The target was a primosomal protein N C-terminal domain-containing protein from unclassified Nitrosomonadales.

Target sequence: MQAHDFEGWAASQLAERQMAGFPPFVYQAMLRAEGKQENEVYRFLNDARTAGIALQHQVEILGVVPAALPRRANHVRAQLLIQSEKRKDLQQFLRAWQPKLDALPAKKLRCSLDVDPLEF

Starting minibinder sequence: SERVYTRRELRVAAGETRRRMLRALRGPGARRRTERRYRHIARYIRAGDTDSANRMLRKLKRALERAEQ

Every structure and outcome here reflects a computed view of the interface, not a laboratory measurement.

Asparagine in place of Arg37, in the binder's second helix, made predicted binding far better. Arginine had rested against the target's Val26, whereas asparagine hydrogen-bonded to Gln28 on a target strand and touched Phe120. A short, neutral amide probably suited this polar partner better than a long, charged chain. This design became the template.

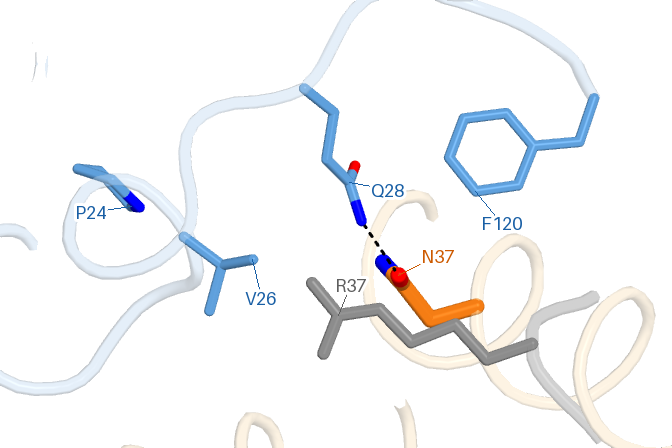
Asparagine (orange) in place of Arg37 (gray), with the target's Pro24, Val26, Gln28 and Phe120 in blue. Each close-up shows one of several predicted models, with close polar atoms joined by dashes; some don't hold up in repeat predictions, and the text doesn't count them.

The next design, with arginine in place of Ala30 in the second helix, was predicted to bind about as strongly as the template. Alanine had lain against the target's Phe22, while arginine only grazed that ring and Ala20. The extra length apparently added little, and alanine stayed.

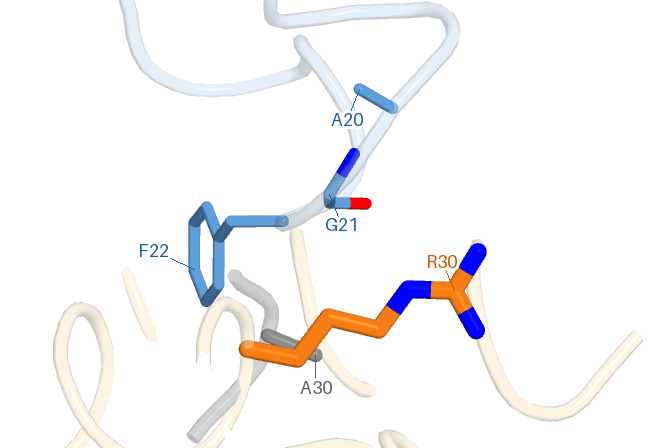
Arginine in place of Ala30, near the target's Ala20, Gly21 and Phe22.

Glutamine in place of Arg43, also in the second helix, hurt predicted binding. Arginine had leaned on the target's Ala68; glutamine merely brushed the Val65 to Ala68 loop and Gln79. The binder's Arg58 also lost a salt bridge to the target's Glu60. Reduced reach or the missing charge may have been responsible, and the mutation was discarded.

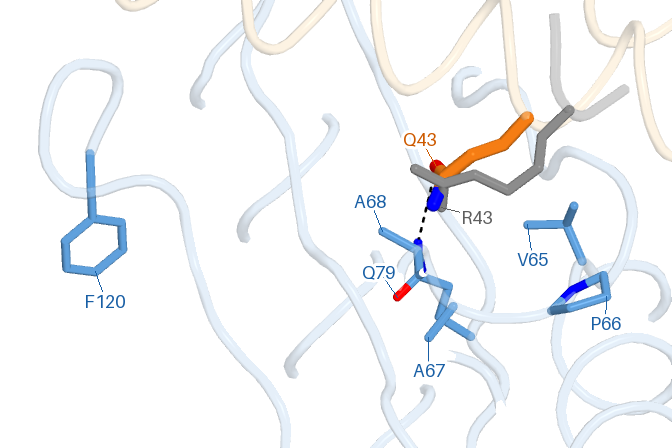
Glutamine in place of Arg43, with the target's Val65 to Ala68, Gln79 and Phe120.

Should the binder carry arginine in place of Tyr44, the model indicated, its affinity would fall sharply. This second-helix tyrosine had covered the target's Leu62, Gly63 and Val65 and hydrogen-bonded to the Gly63 backbone. With arginine, no reliable bound arrangement emerged. A flexible cation was presumably a poor substitute for a ring on this nonpolar patch, so tyrosine remained.

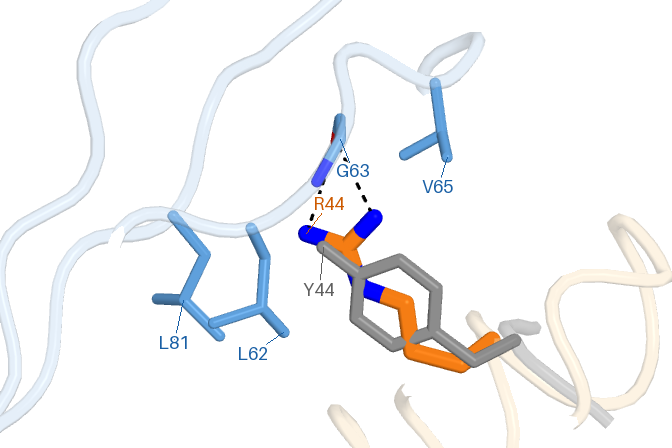
Arginine in place of Tyr44, by the target's Leu62, Gly63, Val65 and Leu81.

The design with aspartate in place of Asn37 was dropped, as it was predicted to bind worse. The hydrogen bond to the target's Gln28 survived, but the Phe120 contact did not. The binder shifted, and its Arg36 lost hold of the target's Pro117 and Phe120. Because aspartate and asparagine are similar in shape, the likely problem was negative charge near the target's acidic tail.

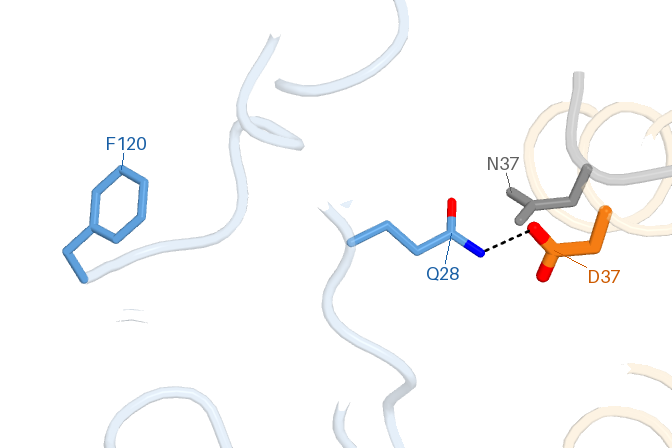
Aspartate in place of Asn37, beside the target's Gln28 and Phe120.

Tryptophan in place of Arg43, within the binding region, strongly disfavored binding in the prediction and was rejected. Where arginine had met the target's Ala68, the indole spread over Val65 to Ala68 and Phe120 and hydrogen-bonded to the Pro66 backbone. These added contacts did not explain the result, although the binder's Arg36 did lose touch with the target's Phe120. Both replacements at position 43 removed a flexible, positive side chain, suggesting that these properties mattered.

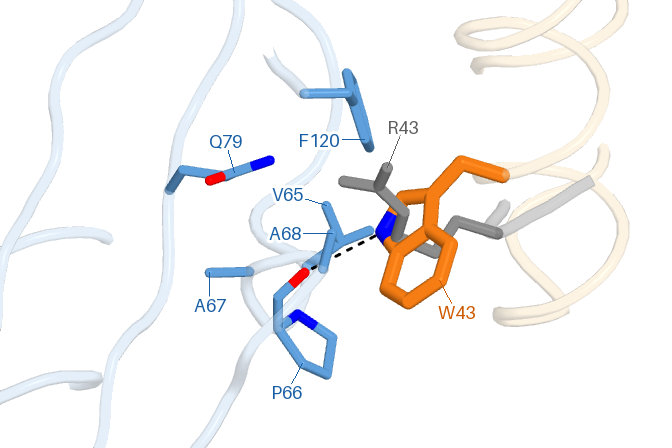
Tryptophan in place of Arg43, with the target's Val65 to Ala68, Gln79 and Phe120.

Arginine in place of Ala24, in the first helix, made no real difference to predicted binding. Neither side chain kept steady contact with the target, which probably explained the indifference. The template was unchanged.

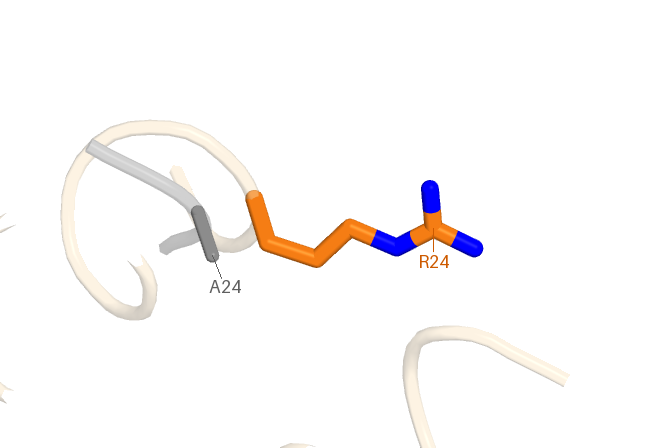
Arginine in place of Ala24, with no target residue close enough to be drawn.

Evaluated with serine in place of His40, in the second helix, the binder was expected to match the template. Histidine had touched the target's Gln79 and Phe120, and serine retained only Phe120. The ring thus seemed dispensable, but with nothing gained, histidine was kept.

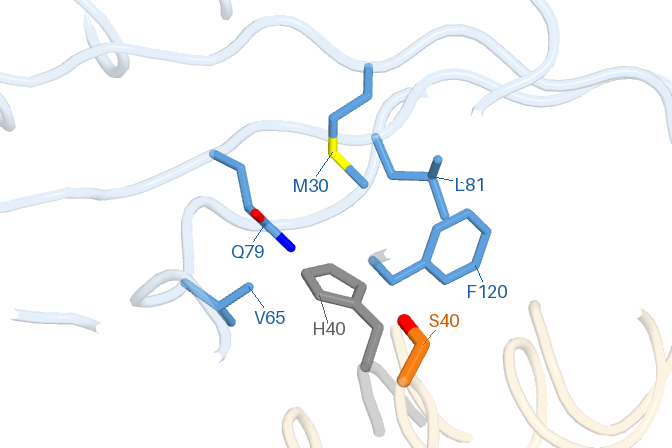
Serine in place of His40, among the target's Met30, Val65, Gln79, Leu81 and Phe120.

Threonine in place of Asp49, in the loop between the second and third helices, badly hurt predicted binding. Aspartate had only skimmed the target's Gly63, yet the threonine design could not be placed on the target with confidence. So faint a contact could not account for this. Aspartate often caps the start of a helix and may have helped shape this turn; it was retained.

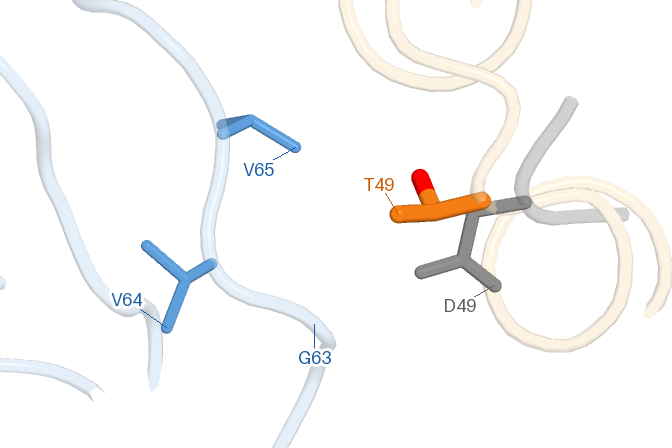
Threonine in place of Asp49, near the target's Gly63, Val64 and Val65.

Were the binder to carry methionine in place of His40, its affinity was predicted to hold steady. Like serine, methionine kept the contact with the target's Phe120 and gave up Gln79, while the binder's Arg36 gained a contact with the target's Leu118. Greater hydrophobicity brought no evident benefit, and the template stood.

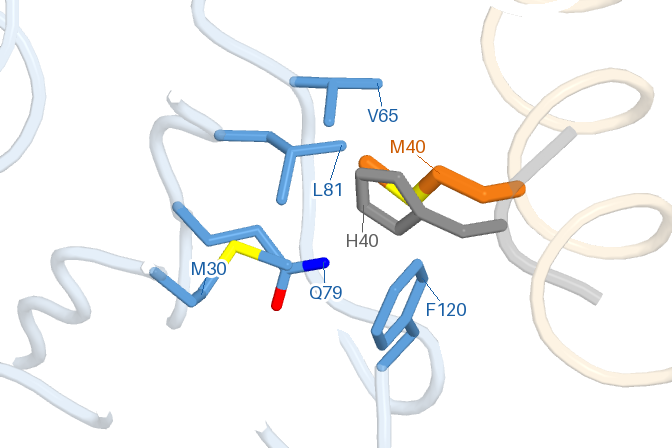
Methionine in place of His40, among the target's Met30, Val65, Gln79, Leu81 and Phe120.

The design with histidine in place of Arg55, in the third helix, was set aside with far worse predicted binding. Arginine had lain along the target's Leu62 and formed a salt bridge with Glu60. Histidine hydrogen-bonded to Glu60 but lost Leu62. The binder moved, separating its Asn37 from the target's Gln28 and its Met56 from the target's Leu81. A shorter, mostly neutral ring apparently could not supply both the charge and the nonpolar stem.

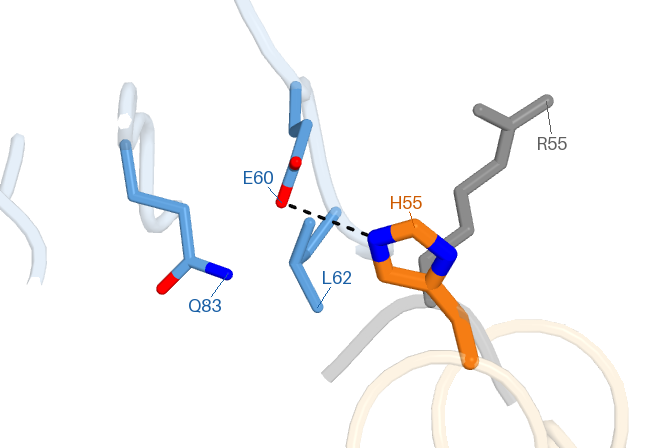
Histidine in place of Arg55, with the target's Glu60, Leu62 and Gln83.

At the interface, valine in place of Ser52 was predicted to disfavor binding severely. This third-helix serine had nestled against the target's Leu62 and hydrogen-bonded to the Gly63 backbone. Valine yielded no dependable model of the complex. It lacked the hydroxyl, and its branching may have crowded the loop, so serine stayed.

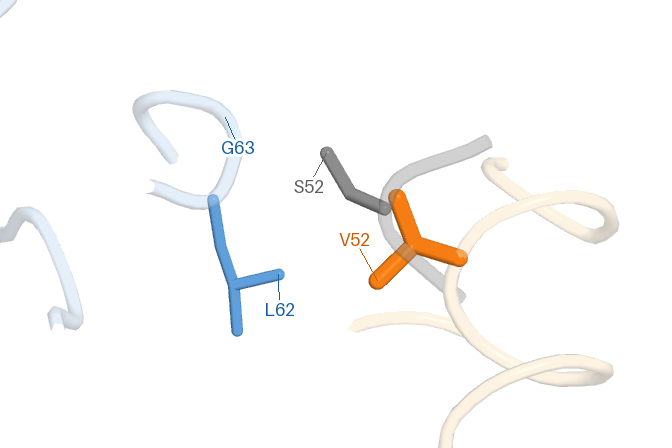
Valine in place of Ser52, beside the target's Leu62 and Gly63.

Lysine in place of Arg62, in the third helix, made the modelled binder bind better. Both residues formed a salt bridge with the target's Glu85. Elsewhere, the binder's Arg36 gained contact with the target's Leu118, and its Arg55 lost a backbone hydrogen bond to the target's Gln83. Each of those changes had also appeared in neutral designs, so the contacts left the gain unexplained. This design, carrying Asn37 and Lys62, became the template.

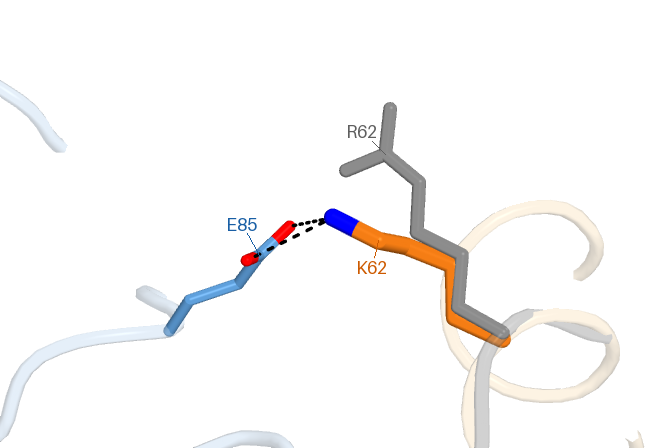
Lysine in place of Arg62, by the target's Glu85, with the old binder laid onto the new pose.

Methionine in place of His40 was evaluated again on the new template, and predicted binding was about equal. Once more the target's Phe120 stayed in contact and Gln79 did not; the binder's Arg36 also lost its hydrogen bond to the target's Pro117. Position 40 again appeared tolerant, and histidine remained.

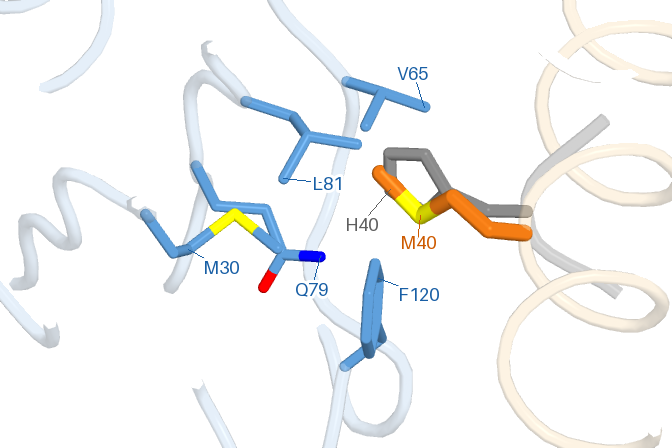
Methionine in place of His40 on the new template, among the target's Met30, Val65, Gln79, Leu81 and Phe120.

Tyrosine in place of Lys59, in the third helix, was neutral for predicted binding. Lysine had touched the target's Val26 and formed salt bridges with Glu60 and Glu85. Tyrosine gave up both bridges but lay against Val26, Gln83 and Glu85. Its broad ring may have compensated for the lost charge, but the mutation was not adopted.

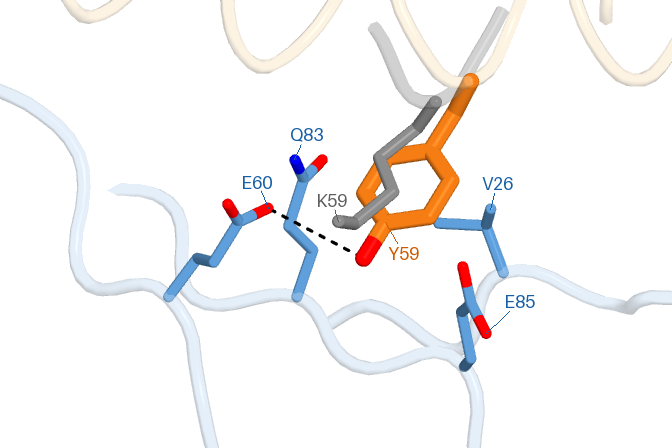
Tyrosine in place of Lys59, with the target's Val26, Glu60, Gln83 and Glu85.

Should the binder carry lysine in place of Arg36, in the second helix, its affinity was expected to fall. Arginine had hydrogen-bonded to the target's backbone at Pro117 and Leu118 and rested along Leu118, Glu119 and Phe120. Lysine lost both interactions with Leu118 and kept the rest. The forked guanidinium group probably spanned neighboring carbonyls better than an amine could, and arginine was retained.

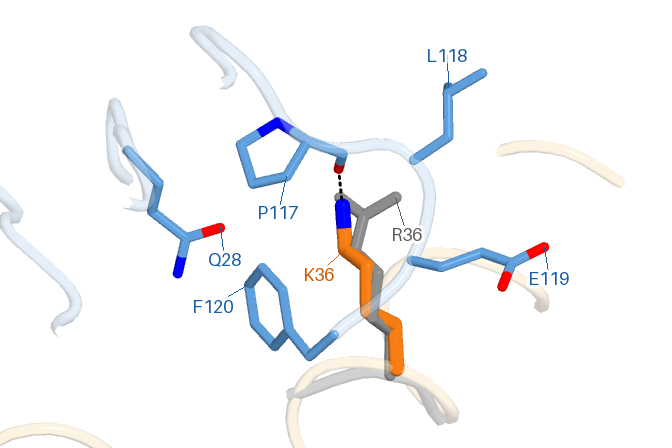
Lysine in place of Arg36, with the target's Gln28 and Pro117 to Phe120.

The best design overall carried asparagine in place of Arg37 and lysine in place of Arg62. It had a confidently modelled interface and was predicted to bind far better than the starting design.

Final sequence: SERVYTRRELRVAAGETRRRMLRALRGPGARRRTERNYRHIARYIRAGDTDSANRMLRKLKKALERAEQ

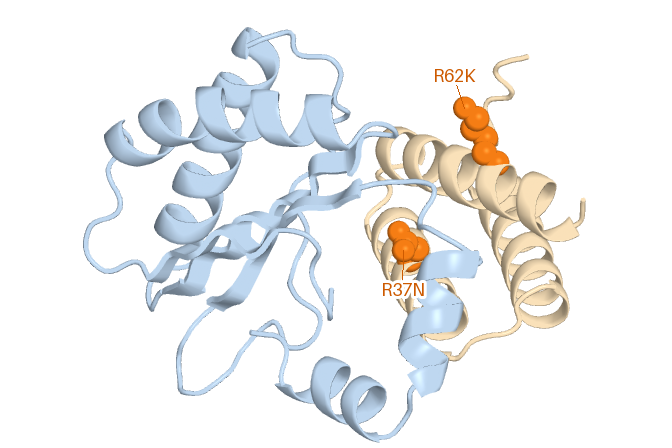
The final complex, with the target in pale blue, the binder in pale orange and the mutated side chains as orange spheres.

Taken together, the predictions favored a binder whose second and third helices held the target's tail and its Glu60 to Ala68 stretch. At the tail, they favored the binder's Arg36 against the backbone, a neutral Asn37 bridging the target's Gln28 and Phe120, and a long, positive Arg43. Around the target's Leu62 and Gly63, they favored the binder's aromatic Tyr44 and small, hydrogen-bonding Ser52, with Asp49 preserved in the connecting loop. The target's Glu60 was best met by arginine at binder position 55, and its Glu85 by lysine at 62.

Binder positions 24, 30, 40 and 59 tolerated the replacements tried. The predictions argued against negative charge at 37, lysine at 36, glutamine or tryptophan at 43, arginine at 44, threonine at 49, valine at 52 and histidine at 55.